Interviewer: The target is an ABM domain-containing protein from Gammaproteobacteria, with this sequence: MSILVQFQFNHAHENSQLIKDFFTEILPDTRSFDGNISAHLFQNSQVDKALVLYEEWQSEAHFKNYIGWRKDIGDFDRLGALLAQEPNISILSKEV

The starting minibinder is: GNELSDEAVRRFARVMLRVVPGFPEEDLEAIAERMREVARRAEAPLPLDVPFGYGVAAARRRGLVTDEQAKELVRAVKEEARR

A model of the two together, with the target as the first chain:
């Protein structure tokens, strides 16, 4: 059963471009990872400097394998250094 | 922002060459410039392991290290940065 994962990012205003650059660099590998359906970074049009990442995965197990890989190669340490606090992560299943 | 010292760059290079003997010098120079750029663009202080992490990622993106070498490099640069 496919899932939608939402990441809401908290960051200092001055790091916004570095965060966008970071995702420009890494999302091609996300889209190529086993079980990925899609991955896109969005700017909230109504809340200044709010970035939201949406990823679709074939299953939660696929998503967890991907997250483990990103952690192992240091990408989440790099991202964390750009954020004011941990991102808010929601794992969503379609209801309708 | 922060400026990455020549000494920090040399420390990264030593770790890189220990894990990947023979890593190309011109690629090391390009990676050093990438790490300096990240440090210069940061508006808040970054721990040294952050620009080092960008150096490892740059090596990986250049196809010059395997995923297993990248895992070892991440561990080794964190140890180096804590000094």
């Amino acid at each position: 059963m496919s899932i939608l994962v939402q990441f809401q990012f908290n960051h200092a205003h001055e790091n916004s471009q570095l965060i966008k650059d970071f995702f420009t660099e890494i999302l091609p590998d996300t889209r190529s990872f086993d079980g990925n359906i899609s991955a896109h970074l969005f700017q909230n049009s109504q809340v200044d400097k709010a970035l939201v990442l949406y990823e679709e995965w074939q299953s939660e197990a696929h998503f967890k394998n991907y997250i483990g890989w990103r952690k192992d190669i240091g990408d989440f340490d790099r991202l964390g250094a750009l954020l004011a606090q941990e991102p808010n992560i929601s794992i969503l299943s379609k209801e309708v | 922002g922060n400026e990455l010292s020549d000494e920090a760059v040399r420390r990264f290079a030593r770790v890189m060459l220990r894990v990947v003997p023979g890593f190309p010098e011109e690629d090391l120079e390009a990676i050093a410039e990438r790490m300096r750029e990240v440090a210069r663009r940061a508006e808040a202080p970054l721990p040294l392991d952050v620009p080092f992490g960008y150096g490892v990622a740059a090596a990986r993106r250049r196809g010059l290290v395997t995923d297993e070498q990248a895992k070892e490099l991440v561990r080794a640069v964190k140890e180096e940065a804590r000094r």

Designer: All structures and effects on binding here are computed, and none has been tested by experiment.

Interviewer: Is the binder mutation E43K likely to harm binding?

Designer: No, it is likely neutral. E43, in a binder loop, rests against the target's E14, placing two negative charges together. Lysine keeps the contact and removes the repulsion, so that repulsion seems to cost little. The starting design remains the current lead.

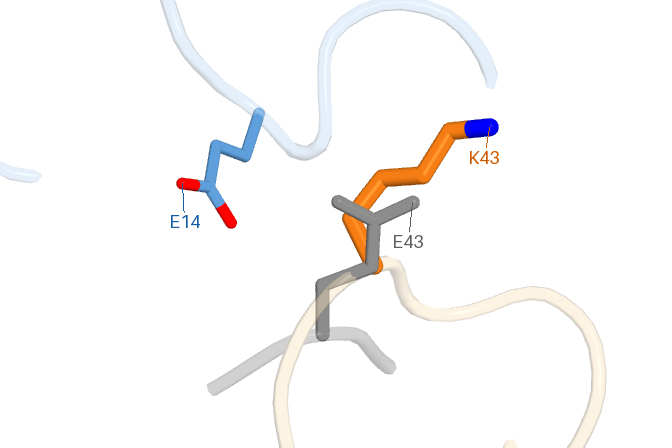
E43K beside the target's E14, with the old side chain in gray, the new one in orange and target residues in blue. These views use one predicted model apiece and draw its polar contacts as dashes; the text follows the consensus of the predictions, so the two can differ.

Interviewer: True or false: V74D would favor binding.

Designer: False; it is predicted to disfavor binding. V74, in the binder's fourth helix, lies against the target's I73 and G74. With aspartate, no reliable bound arrangement emerges, probably because a charged group is costly to bury against that nonpolar patch.

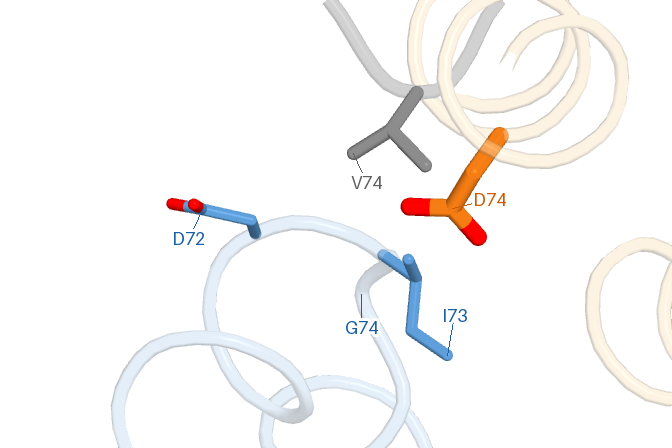
V74D near the target's D72, I73 and G74.

Interviewer: Does E43N+L46F lose or gain affinity?

Designer: It loses predicted affinity. Both are binder loop positions: E43 contacts the target's E14, and L46 grazes its A81. The variant's placement is uncertain. Phenylalanine might be too bulky, but I can't separate its effect from asparagine's.

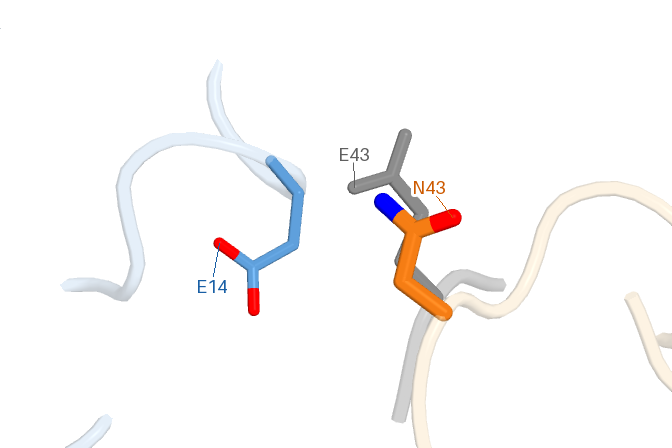
E43N near the target's E14, with the variant overlaid on the earlier design's pose.

Interviewer: Is L46D likely to be harmful?

Designer: Yes, likely harmful. Although the binder's L46 only brushes the target's A81, aspartate leaves the model unsure where the binder sits. That suggests a nonpolar side chain matters here more than the light contact implies.

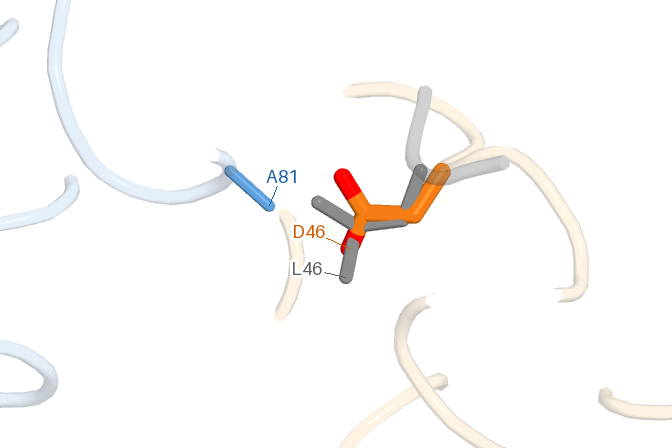
L46D near the target's A81, with the variant overlaid on the earlier design's pose.

Interviewer: True or false: R41K would favor binding.

Designer: True, as modeled, and it becomes the current lead. In the binder's second helix, lysine does what arginine did, leaning on the target's L18 and forming a salt bridge with D21. The gains appear elsewhere: the binder's R34 pairs with the target's E25, and its E43 makes a backbone hydrogen bond to the target's N15. The smaller side chain may let the neighborhood settle differently.

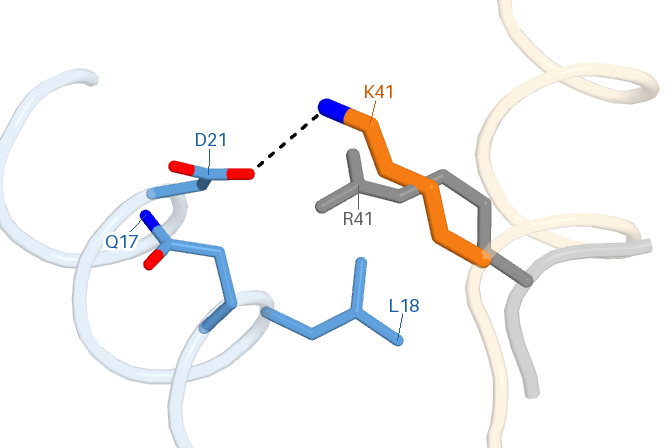
R41K with the target's Q17, L18 and D21.

Interviewer: Does K41I lose or gain affinity against that lead?

Designer: It gains predicted affinity and takes over as the current lead. Isoleucine gives up the salt bridge but nestles against the target's Q17, L18 and D21. The binder's R34 now pairs with D21, and its L46 reaches L18. The hydrogen bond to N15 goes, as do the binder's V50 contact with the target's A81 and its D67 hydrogen bond to the target's W69. The added packing may outweigh those losses.

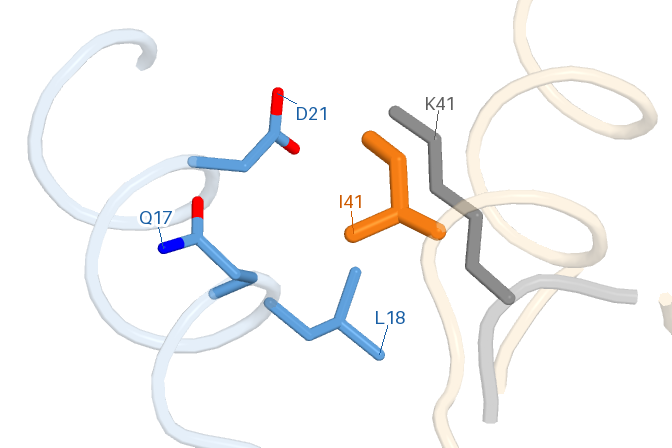
K41I with the target's Q17, L18 and D21.

Interviewer: Is I41K+A44P likely to harm binding?

Designer: No, it is likely very beneficial, and this is now the current lead. The binder shifts on the target, and K41 touches only L18. In the binder's loop, E43 regains the target's E14 and N15, and L46 moves from L18 to A81. The binder's R34 loses both salt bridges. Neither alanine nor proline at loop position 44 makes a lasting target contact.

Interviewer: Can you tell which mutation matters?

Designer: This variant differs from the earlier R41K design only by A44P and is predicted to do much better, which points to proline. Its ring restricts the backbone and may hold the loop in a useful shape. Whether it would also help alongside I41 is unknown.

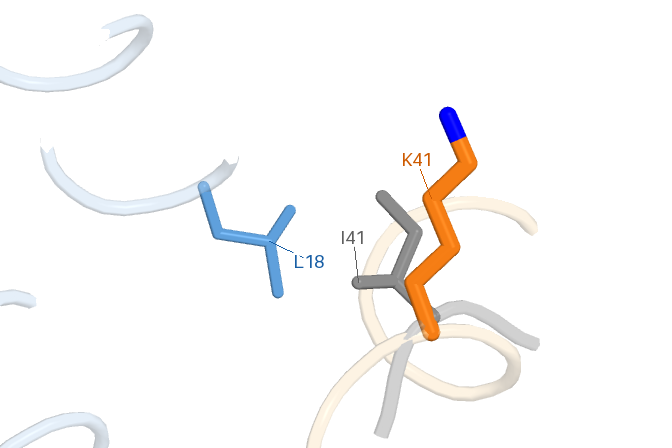
I41K near the target's L18, with the old binder overlaid on the new pose.

Interviewer: True or false: L46V would favor binding.

Designer: False; it is expected to disfavor binding. The binder's L46 now sits against the target's A81, which the shorter valine hardly reaches. The binder's R60 also leaves the target's W69, pairing with D75 but approaching the positive R78. Being nonpolar seems insufficient at 46 without leucine's reach.

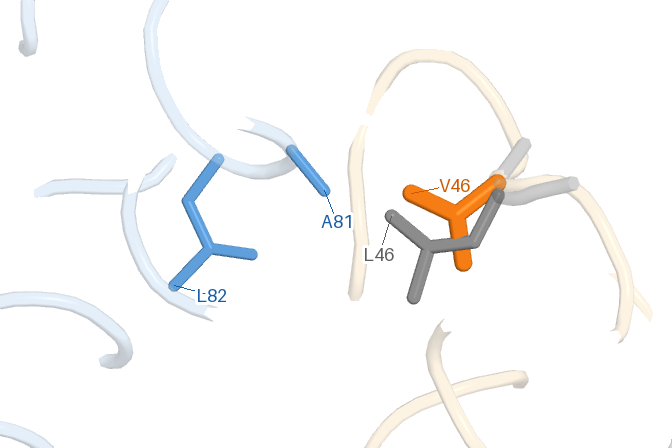
L46V near the target's A81 and L82.

Interviewer: Does D49P+K78R lose or gain affinity?

Designer: It loses affinity in the prediction. Position 49, in the binder's third helix, has no persistent target contact either way. At 78, in the fourth helix, arginine keeps lysine's salt bridge with the target's D77. The contacts don't explain the loss. Proline might disturb the helix, but neither mutation is isolated.

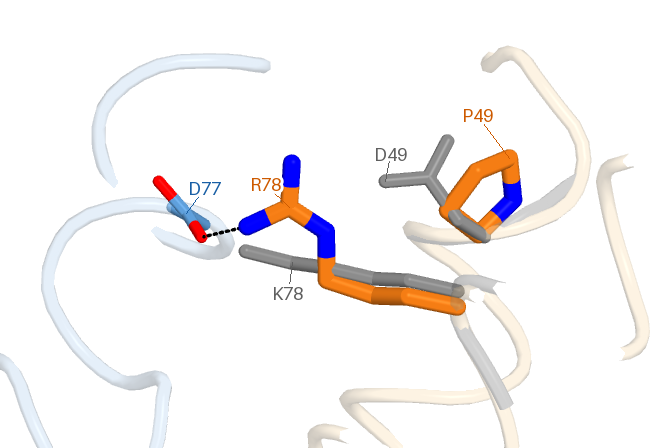
K78R and D49P, with the target's D77.

Interviewer: Is V74F likely to be harmful?

Designer: Yes, likely harmful. Phenylalanine keeps the binder valine's contacts with the target's I73 and G74 and adds D77, so touching more is no guarantee of improvement. Taken with V74D, this suggests a site that prefers something both compact and nonpolar.

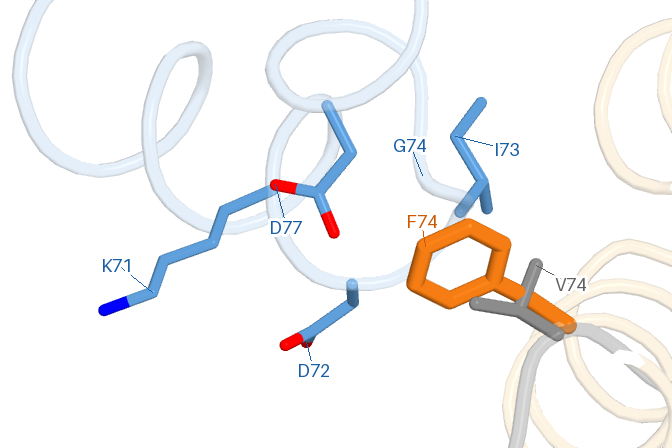
V74F with the target's K71, D72, I73, G74 and D77.

Interviewer: True or false: R60Q would favor binding.

Designer: False; it is predicted to disfavor binding strongly. R60, in the binder's third helix, forms a salt bridge with the target's D29 and lies along W69 and I73, despite the positive R70 nearby. Glutamine, shorter and neutral, only skims I73. Losing the charge pair and the packing together probably outweighs any relief from repulsion.

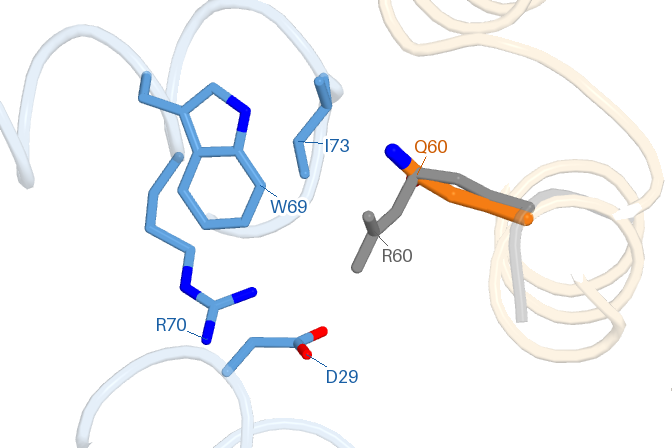
R60Q with the target's D29, W69, R70 and I73.

Interviewer: Does E43Q+L46A lose or gain affinity?

Designer: It loses a great deal of predicted affinity. Glutamine keeps the backbone hydrogen bond to the target's N15 but lets go of E14, while alanine no longer holds A81. The binder's R60 again trades the target's W69 for D75 and nears R78. The result fits the cost of shortening L46, though E43Q may contribute.

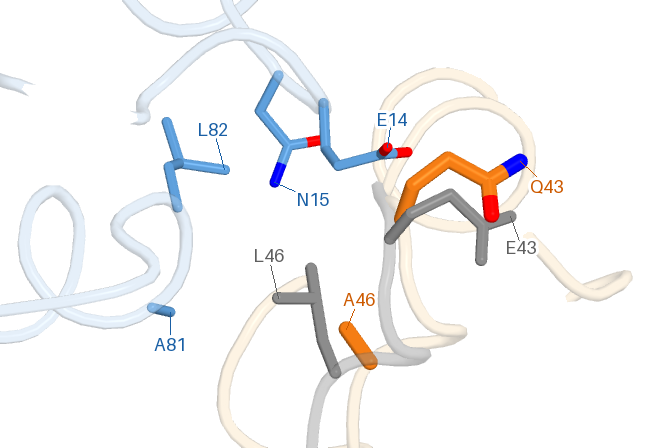
E43Q and L46A with the target's E14, N15, A81 and L82.

Interviewer: Is Y54Q likely to harm binding?

Designer: Yes, likely very harmful. Y54, in the binder's third helix, rests on the target's R78, and with glutamine the complex has no dependable arrangement. An aromatic ring offers a broad face to arginine's long side chain, which a flexible amide probably can't replace.

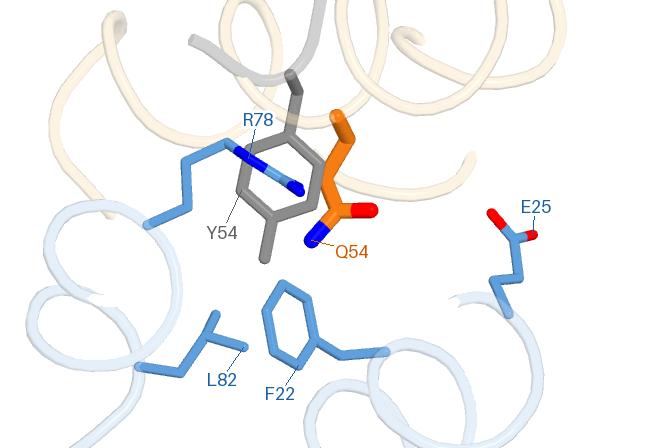
Y54Q with the target's F22, E25, R78 and L82.

Interviewer: True or false: V50M+A70M would favor binding.

Designer: False; the model strongly disfavors it. The binder's V50, in the third helix, meets the target's A81, and its A70, in the fourth, lightly touches the target's I73. With two methionines, the binder can't be placed with confidence. Crowding is plausible, but either mutation could be responsible.

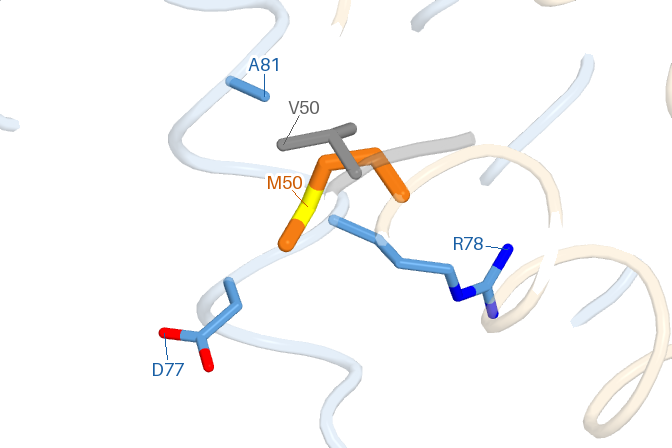
V50M near the target's D77, R78 and A81.

Interviewer: Does L46R lose or gain affinity?

Designer: It loses heavily in computed affinity. The binder's leucine contacts the target's A81, whereas arginine yields no convincing docking. It has length, but brings a charge to a nonpolar contact. With aspartate and valine also faring worse, this site appears to want both leucine's shape and its hydrophobicity.

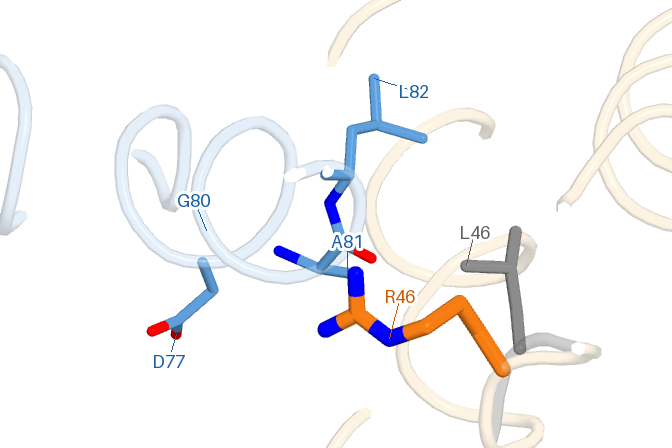
L46R near the target's D77, G80, A81 and L82, with the variant overlaid on the earlier design's pose.

Interviewer: Is K78E likely to be harmful?

Designer: Yes, likely harmful. The binder's salt bridge to the target's D77 becomes two neighboring negative charges. Charge seems to matter here more than it did at binder position 43 in the starting design.

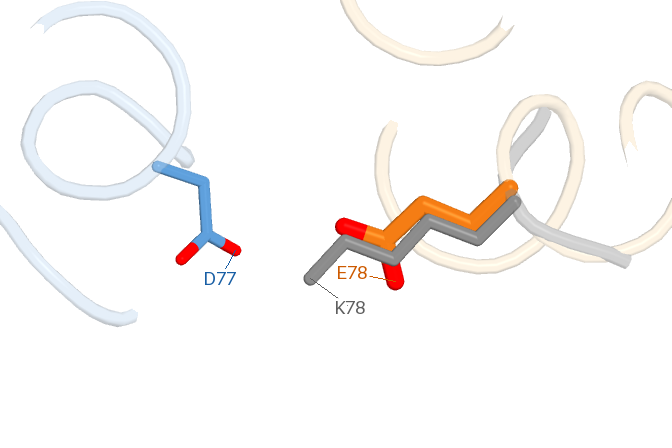
K78E beside the target's D77.

Interviewer: True or false: R60K+K78Q would favor binding.

Designer: False; it is predicted to weaken binding. Lysine at 60 stays positive, yet loses the salt bridge to the target's D29 and only grazes W69 and I73. Glutamine at 78 replaces the salt bridge to the target's D77 with a hydrogen bond. Either change could account for the loss.

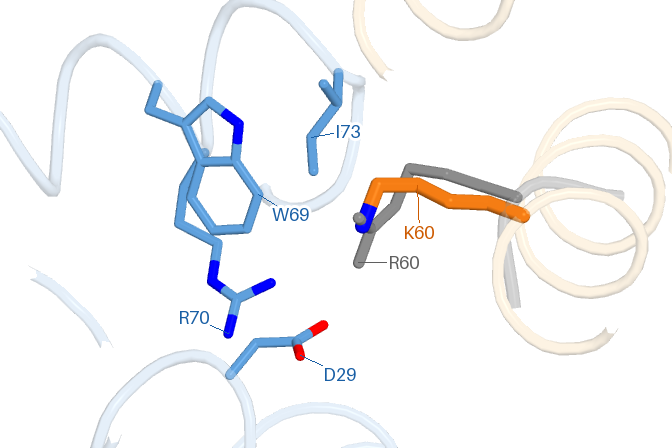
R60K with the target's D29, W69, R70 and I73.

Interviewer: Which design comes out best overall?

Designer: The current lead, which is the starting design with R41K+A44P. Its modeled interface is confident, and it is predicted to bind far better than the start. Its sequence is: GNELSDEAVRRFARVMLRVVPGFPEEDLEAIAERMREVARKAEPPLPLDVPFGYGVAAARRRGLVTDEQAKELVRAVKEEARR

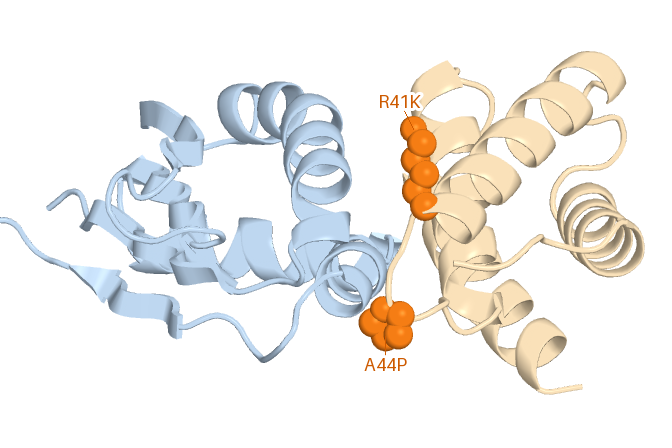
The whole final complex, with the target in pale blue, the binder in pale orange and the side chains that differ from the start as orange spheres.

Interviewer: What does this target want from a binder?

Designer: The predictions favor well-fitted packing along the target's helical face. On the binder, that means leucine at 46 against the target's A81, an aromatic ring at 54 against R78, and a compact nonpolar residue at 74 against I73 and G74. They also favor arginine at binder position 60, which pairs with the target's D29 while covering W69 and I73, and lysine at 78 opposite the target's D77.

Proline at binder position 44 is favored, probably for shaping the loop, together with lysine at 41 on the target's L18. Position 43 meets the target's E14 and N15, and tolerates charge reversal in the starting design. The binder's V50, A57, R61, D67 and K71 contact the target's A81, R78, E25, W69 and D72 respectively, though none is varied alone.

The predictions argue against a charge at binder positions 46 or 74, a shorter side chain at 46, a bulky ring at 74, glutamine at 54 or 60, and a negative charge at 78.